# Mutating a nanobody against a COMM domain-containing protein

The site on this COMM domain-containing protein is mostly helical, with acidic and basic side chains crowded among a few nonpolar patches. A nanobody has to cover that surface while finding partners for the polar groups it buries. All structures and binding effects here are computed, not measured.

Target: MIKLLEKIAPAHCPKLLHRVVDGVCGRSYPRRMEYGESWSLNEWEDLMSSLSQLFRVAVGRKCTDQEVQELLGDLDAACTQAVLQCVHARWEEVRQALVNRTSAISSTQLQDFNWQLKLALSSDKLSSLNTPLLNLSLDVRENGVQRAVNIEMNKEELQTLINTLDAANKVVLQLK

Starting nanobody: EVQLVESGGGLVQAGGSLRLSCVASGIIVRTSSLAWYRQPPGNERDWVATISKRGDNYADSVKGRFTVSRDNAKNTLYLQMNSLEPEDTATYYCWDTRNQIWGQGTLVTVSS

Backbone model:
Amino acid sequence: MIKLLEKIAPAHCPKLLHRVVDGVCGRSYPRRMEYGESWSLNEWEDLMSSLSQLFRVAVGRKCTDQEVQELLGDLDAACTQAVLQCVHARWEEVRQALVNRTSAISSTQLQDFNWQLKLALSSDKLSSLNTPLLNLSLDVRENGVQRAVNIEMNKEELQTLINTLDAANKVVLQLK
Amino acid sequence: EVQLVESGGGLVQAGGSLRLSCVASGIIVRTSSLAWYRQPPGNERDWVATISKRGDNYADSVKGRFTVSRDNAKNTLYLQMNSLEPEDTATYYCWDTRNQIWGQGTLVTVSS
Repeated sequence: MIKLLEKIAPAHCPKLLHRVVDGVCGRSYPRRMEYGESWSLNEWEDLMSSLSQLFRVAVGRKCTDQEVQELLGDLDAACTQAVLQCVHARWEEVRQALVNRTSAISSTQLQDFNWQLKLALSSDKLSSLNTPLLNLSLDVRENGVQRAVNIEMNKEELQTLINTLDAANKVVLQLK
Repeated sequence: EVQLVESGGGLVQAGGSLRLSCVASGIIVRTSSLAWYRQPPGNERDWVATISKRGDNYADSVKGRFTVSRDNAKNTLYLQMNSLEPEDTATYYCWDTRNQIWGQGTLVTVSS
């Protein structure tokens, strides 16, 4: 409930609102302890959820100032102005967070993969001589970040993977 | 690869001025949405200012004292900091909104 924002002095609203935007953008939300006992835990959670939703709606629907004021209802004028200023100042970050959230909903995405076959040779391991190993390198996009996942496997592990993927593919093809 | 390199930090007296630079590669500063953040000692990063196609925006605590700008020929973002106060002491980071990449940071210490 956005009205809960009125429980702190208006001078503290801008910092709180900018920290809520940090949370919307995937960084840390403000901590209730920083505001003493202004809100109960339930009030705090309601306030954080309501403010986060406000920022997402205001930017996602490209709301005008009047439309944002309508979403805020009868919120105090000083708090309303702080919200409007925060929406304007942080617009591009929130917009990018909404774009990234859409990509995250489409899941962690495999972008590409590479593999390299290696022959494991060791004079210290007679039973391991000439054992083939596969290095599989997956290029993954997760939450807008590219990273590599490297997996080493033997022939038996590779066959298990291939069989599992083949079974999954047959299920996918039946969903046509 | 996108890379952001900050410089220009240092020790400065209260009331003084300092200009930070962020040299970019892999992006075009002229058309990018770029921001400055700062991390005071022992605290989280706080938004300071943004420059984008929507204009310049500043946190209330720095409004009127700090100015963002860019030099398109040098592909560089600047933060001009005037009337510095001890509470401006922090590591300052350049941020690219689209690629979500941080620079390494540059330390600013404002002595009283």

Numbering runs sequentially along each chain, without an antibody scheme. Initially, framework Y37 hydrogen-bonds to target R27, R90 and E93, while framework W47 rests against target H18, A89 and R90. The CDR loops meet the target helix from A89 to Q96. Each mutant is compared with the parent sequence, the best design up to that point.

## T to S at position 50

Binder T50, in CDR2, only grazes target A89 and E93. With serine there, the nanobody is more likely to bind, by the model, and this mutant becomes the parent. S50 hydrogen-bonds to the backbone of target A89, and binder D46 gains a salt bridge to target K15. Losing the methyl group probably lets the hydroxyl approach the helix.

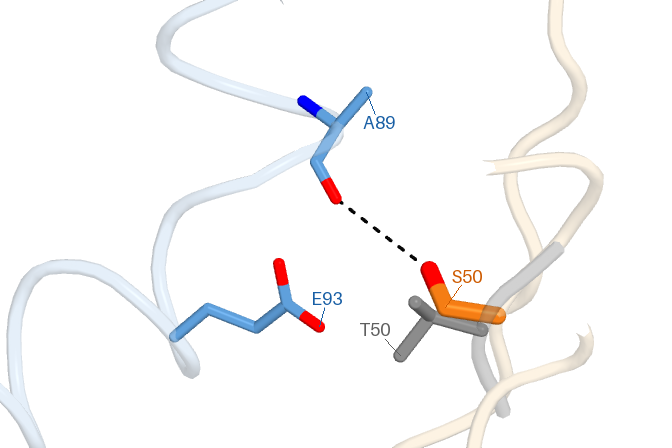
T to S at position 50 near target A89 and E93, with the old side chain gray, the new one orange and target residues blue. Each close-up shows one of several predicted models, with close polar atoms joined by dashes; the text follows the consensus of the predictions, so the two can differ.

## S to D at position 50, N to L at 57, R to E at 98

Binder S50 and N57 both contact target A89, and R98 in CDR3 brushes target Q96. The model makes this mutant far less likely to bind and cannot place it reliably. Adding carboxylates near an acidic helix face may be responsible, though no mutation is tested alone.

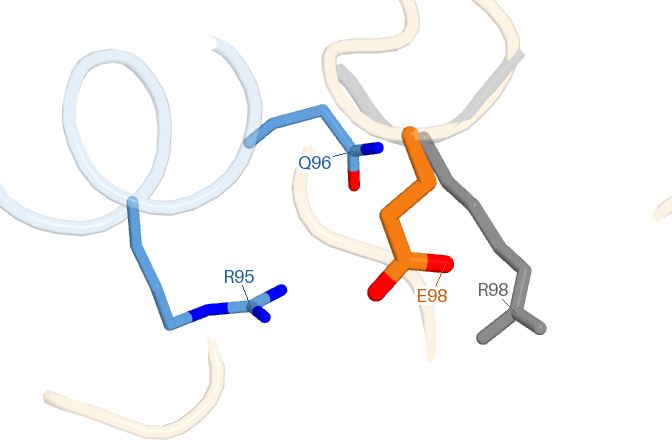
R to E at position 98, overlaid on the parent's pose, with target R95 and Q96.

## L to I at position 34, N to H at 57

Binder L34 in CDR1 has no lasting target contact, while N57 lies against target A89. Binding is more likely by the model, so both mutations carry forward. I34 still makes no steady contact, but H57 reaches target H88 as well as A89. The ring's broader coverage is a plausible reason, although an indirect effect of I34 remains possible.

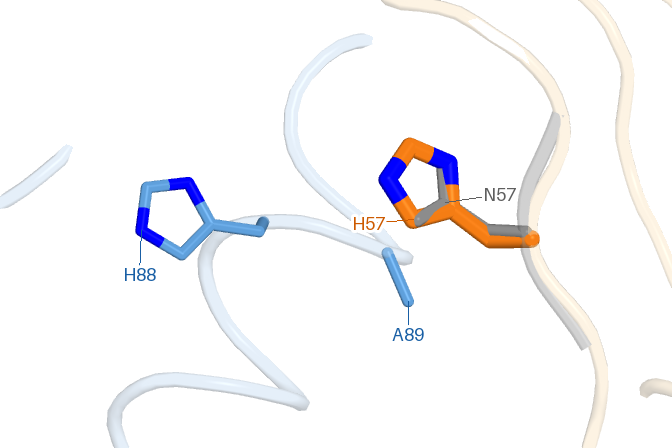
N to H at position 57, with target H88 and A89.

## H to A at position 57, T to D at 97, R to Y at 98

In the parent, H57 covers target H88 and A89, T97 meets target E93 and Q96, and R98 skims Q96. This combination is much less likely to bind in the model, which finds no dependable pose. Removing the histidine ring and putting an acid near target E93 could each contribute.

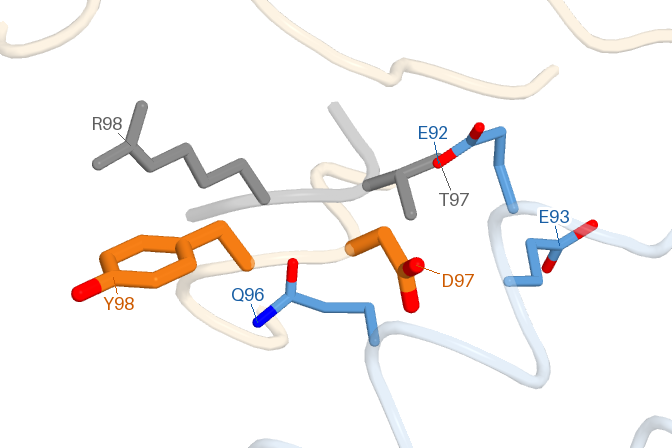
T to D at position 97 and R to Y at 98, with target E92, E93 and Q96.

## S to G at position 52

Binder S52 in CDR2 makes only glancing contact with target E92. The modelled likelihood of binding is essentially unchanged, and the parent stays. Glycine is equally peripheral, and neighbors trade contacts: binder S33 and R54 leave target E92, while binder T97 gains a hydrogen bond to target E93. The serine side chain apparently contributes little in this parent.

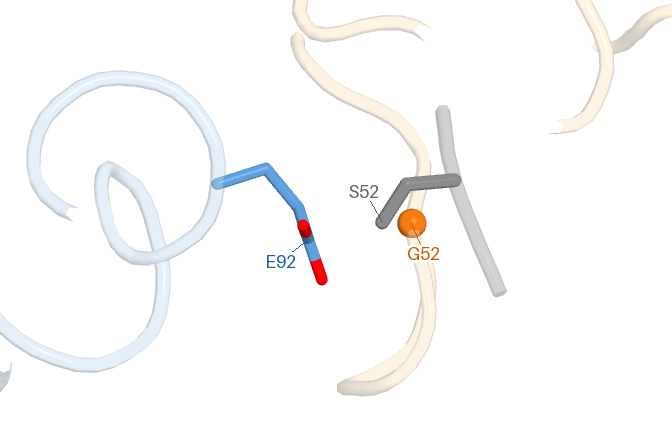
S to G at position 52, with target E92.

## S to L at position 52, T to Y at 97

Binder S52 sits at the edge of target E92, and T97 against target E93 and Q96. By the model, the mutant is far less likely to bind. No trustworthy pose emerges, perhaps because one or both larger side chains crowd the helix.

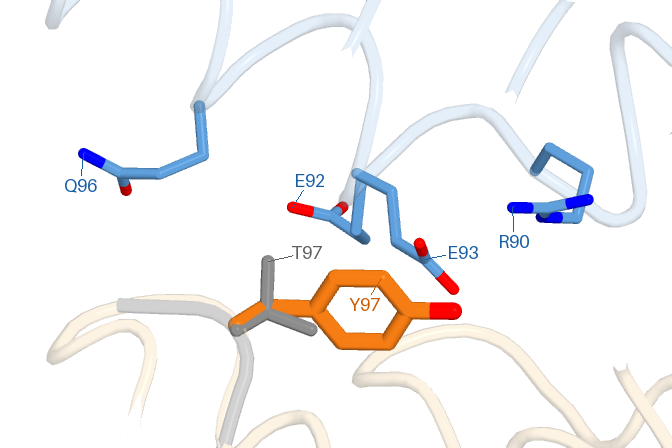
T to Y at position 97, overlaid on the parent's pose, with target R90, E92, E93 and Q96.

## R to Y at position 54, H to N at 57, T to F at 97

Binder R54 lies along target W91 and E92, H57 against H88 and A89, and T97 against E93 and Q96. Predicted binding becomes much less likely. The nanobody shifts, with Y54 touching only target E92 and N57 only A89. F97 spreads over target E92, E93 and Q96, and its backbone bonds to N100. Its bulk may force the shift, but the mutations cannot be separated.

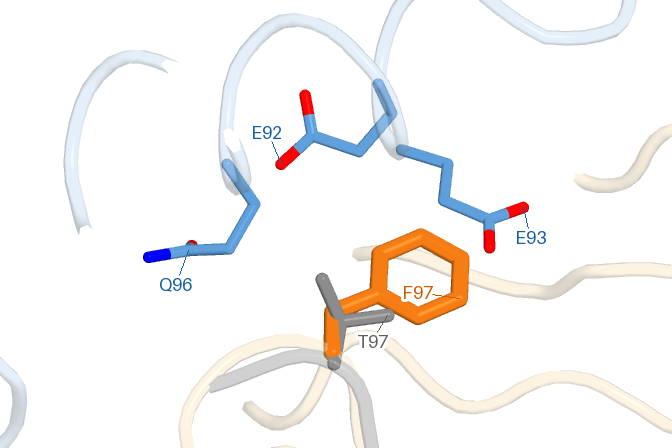
T to F at position 97, with the parent overlaid on the new pose, beside target E92, E93 and Q96.

## H to N at position 57, R to F at 98

Here the parent's H57 touches target H88 and A89, and R98 just reaches Q96. The model rates the mutant far less likely to bind. In a shifted pose, F98 meets target Q96 and R141 and bonds through its backbone to N100, while N57 loses target H88. The added contacts apparently do not compensate for what is lost.

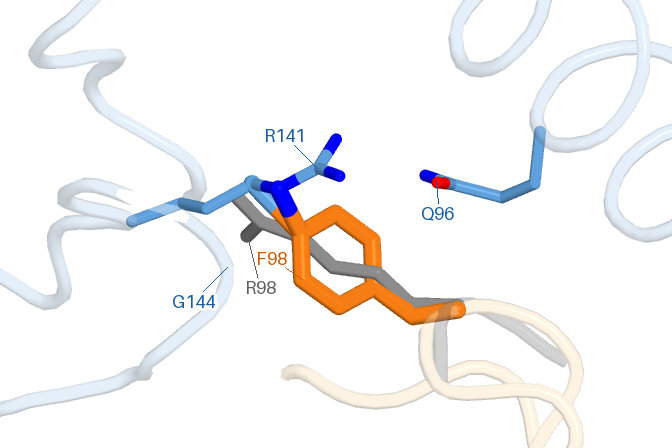
R to F at position 98, with the parent overlaid on the new pose, beside target Q96, R141 and G144.

## S to Y at position 52

Tyrosine replaces a serine that only brushes target E92. This mutation alone leaves the nanobody much less likely to bind, by the model, and without a credible pose. Since glycine was tolerated, the likely trouble is too little room for a ring.

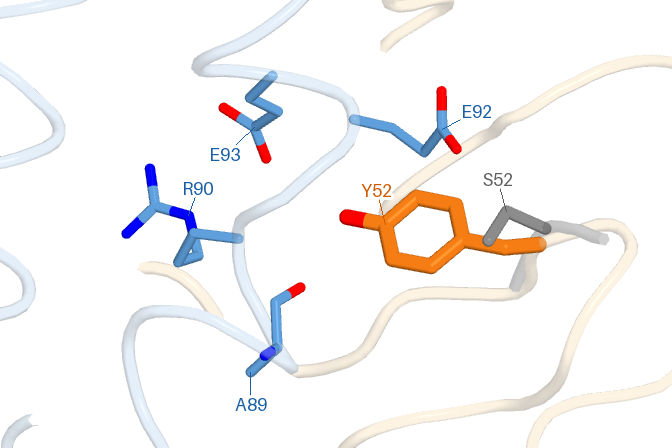
S to Y at position 52, overlaid on the parent's pose, with target A89, R90, E92 and E93.

## K to D at position 53, R to Y at 54, Y to V at 58

Of these CDR2 residues, only R54 steadily touches the target, at W91 and E92. The mutant is more likely to bind according to the model, and becomes the parent with all three mutations. Y54 now lies against target H88 and W91, V58 makes no steady contact, and D53 sits near the like-charged target E92. Aromatic packing may outweigh that repulsion, but Y54 also appeared in an earlier, poorer mutant and cannot take sole credit.

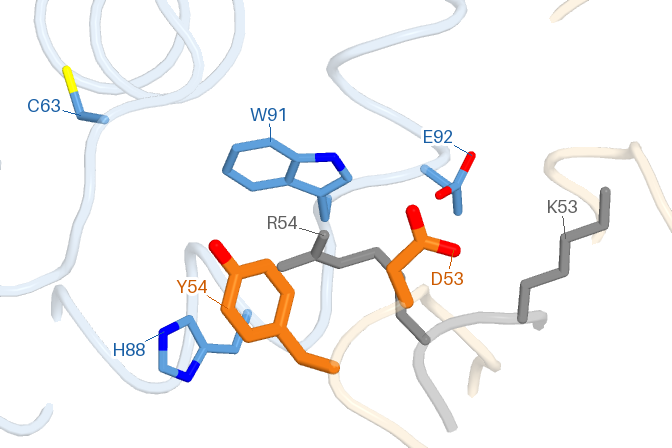
R to Y at position 54 and K to D at 53, with target C63, H88, W91 and E92.

## S to A at position 52

In this parent, S52 hydrogen-bonds to the backbone of target H88. With alanine, modelled binding is far less likely. A52 merely grazes target Q85, binder S50 loses its bond to target A89, and binder D46 its salt bridge to target R19. The hydroxyl now seems to anchor the loop, a role it lacked when glycine was tried.

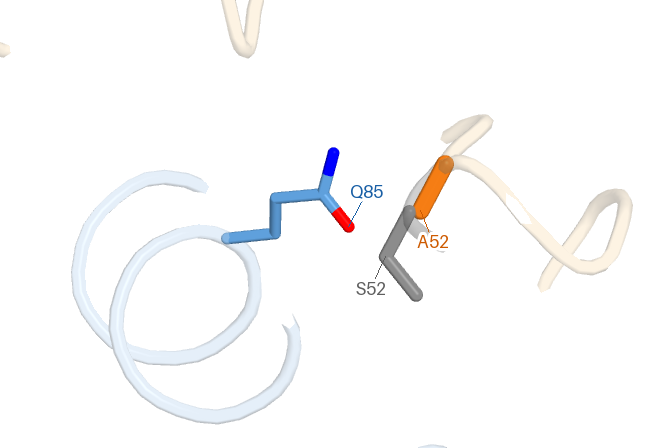
S to A at position 52, with the parent overlaid on the new pose, beside target Q85.

## S to M at position 50, I to H at 51, S to N at 52

Binder S50 and S52 bond to the target backbone at A89 and H88, and I51 lightly touches target E92. The model judges this mutant much less likely to bind and settles on no pose. Replacing both serines with larger residues probably disrupts the close approach to the helix.

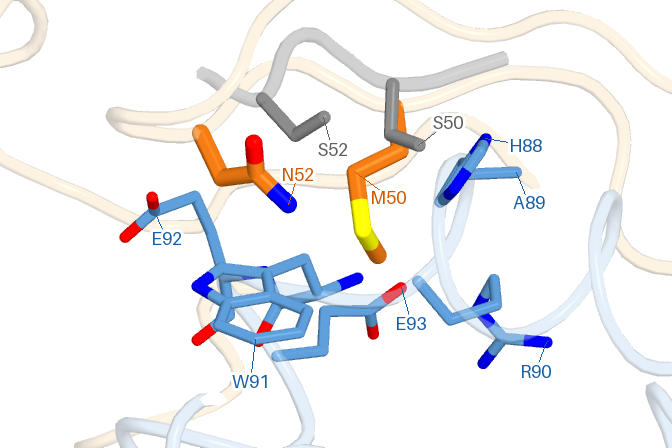
S to N at position 52 and S to M at 50, overlaid on the parent's pose, with target H88 through E93.

## S to Q at position 52, Y to H at 54

Binder S52 holds the backbone of target H88, while Y54 covers H88 and W91. Binding is far less likely in the model. Q52 does bond to the target backbone at H88 and A89, but H54 loses steady contact, S50 loses its hydrogen bond and D46 its salt bridges. The longer glutamine may hold the loop away, or histidine may substitute poorly for tyrosine.

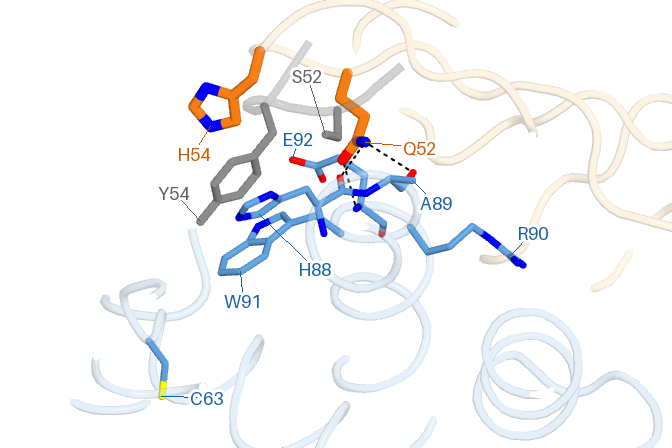
S to Q at position 52 and Y to H at 54, with target C63 and H88 through E92.

## A to L at position 35

Binder A35 in CDR1 scarcely reaches target E93. Leucine makes the nanobody less likely to bind, by the model. L35 presses against E93, but binder S33 loses contact with target E93 and Q96. The extra nonpolar bulk beside a carboxylate seems to displace a better-suited neighbor.

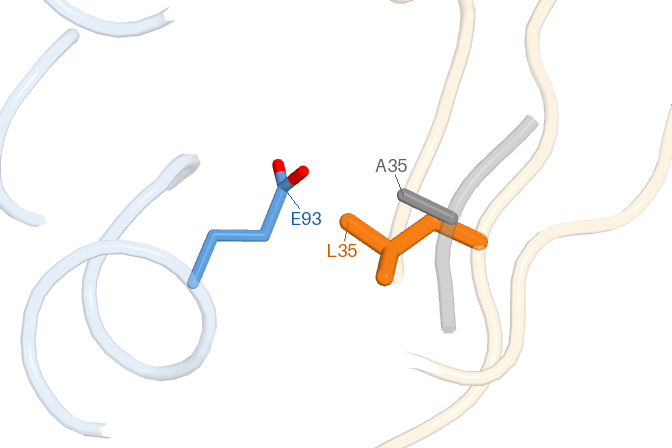
A to L at position 35, with target E93.

## R to N at position 98

Binder R98 now rests on target Q96, with its backbone bonded to target N100. The model finds the asparagine mutant far less likely to bind. N98 keeps these contacts and adds a hydrogen bond to Q96, so contacts do not explain the result. Losing a positive charge near an acidic helix face is one possibility.

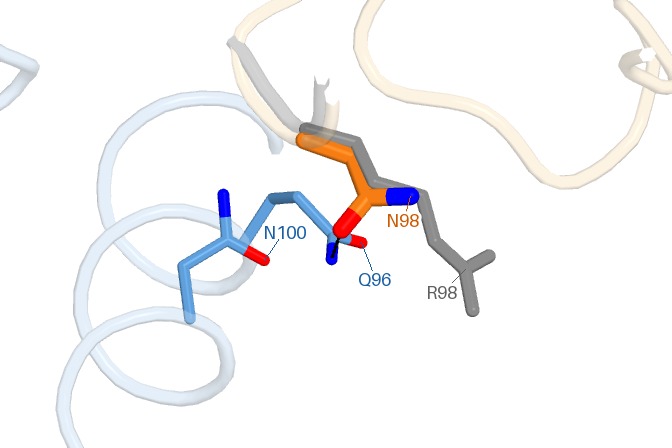
R to N at position 98, with target Q96 and N100.

## T to V at position 31, S to M at 33

In CDR1, T31 grazes target R95 and S33 nestles against target E92, E93 and Q96. This mutant is much less likely to bind, by the model. V31 has no steady contact, M33 only skims target E92 and R95, and binder T97 loses its hold on target C25, A97 and N100. Methionine may be too large and nonpolar for the serine's niche, though its effect is not isolated.

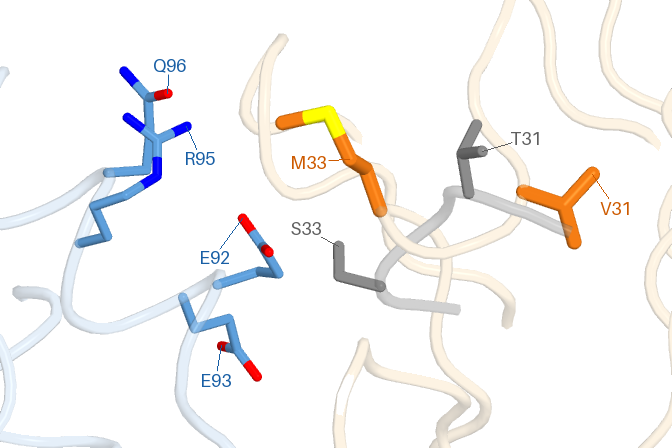
S to M at position 33 and T to V at 31, with target E92, E93, R95 and Q96.

## A to G at position 35, Y to L at 54

Binder A35 lies at the fringe of target E93, and Y54 against target H88 and W91. Predicted binding is far less likely, with no reliable pose. Leucine may fit the target's rings poorly, or glycine may loosen the nanobody's fold.

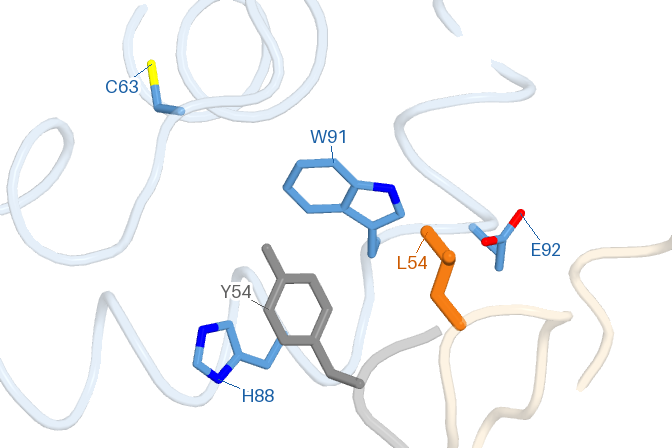
Y to L at position 54, overlaid on the parent's pose, with target C63, H88, W91 and E92.

## What the predictions favor

The best design carries I34, S50, D53, Y54, H57 and V58. By the model, it is far more likely to bind than the starting nanobody, and its interface is confidently predicted.

Final nanobody: EVQLVESGGGLVQAGGSLRLSCVASGIIVRTSSIAWYRQPPGNERDWVASISDYGDHVADSVKGRFTVSRDNAKNTLYLQMNSLEPEDTATYYCWDTRNQIWGQGTLVTVSS

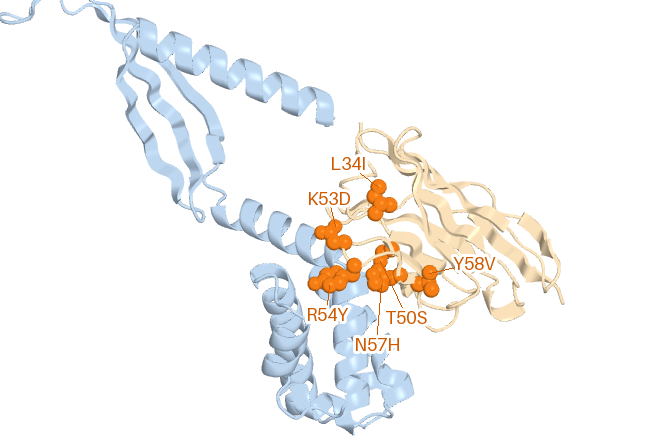
The final complex, with the target pale blue, the binder pale orange and side chains that differ from the start as orange spheres.

The predictions favor small hydroxyl side chains at binder positions 50 and 52, where serines reach the target backbone at A89 and H88. Beside them, Y54 and H57 lay rings over target H88, W91 and A89, although their support comes from combined mutations. Against the polar face of target E92, E93 and Q96, the model prefers compact S33 and A35, with T97 and R98 holding target Q96 and N100.

The framework contacts are never mutated, so their importance is inferred: Y37 bonds to target R27, R90 and E93, W47 covers H18, A89 and R90, and the acids E44 and D46 pair with the basic K15/R19 patch.

The predictions argue against bulk at binder positions 35 and 52, probably also at 33, 50 and 97, and against removing the hydroxyl at 52 or replacing R98. An added contact is no reason to keep a mutation that unseats its neighbors.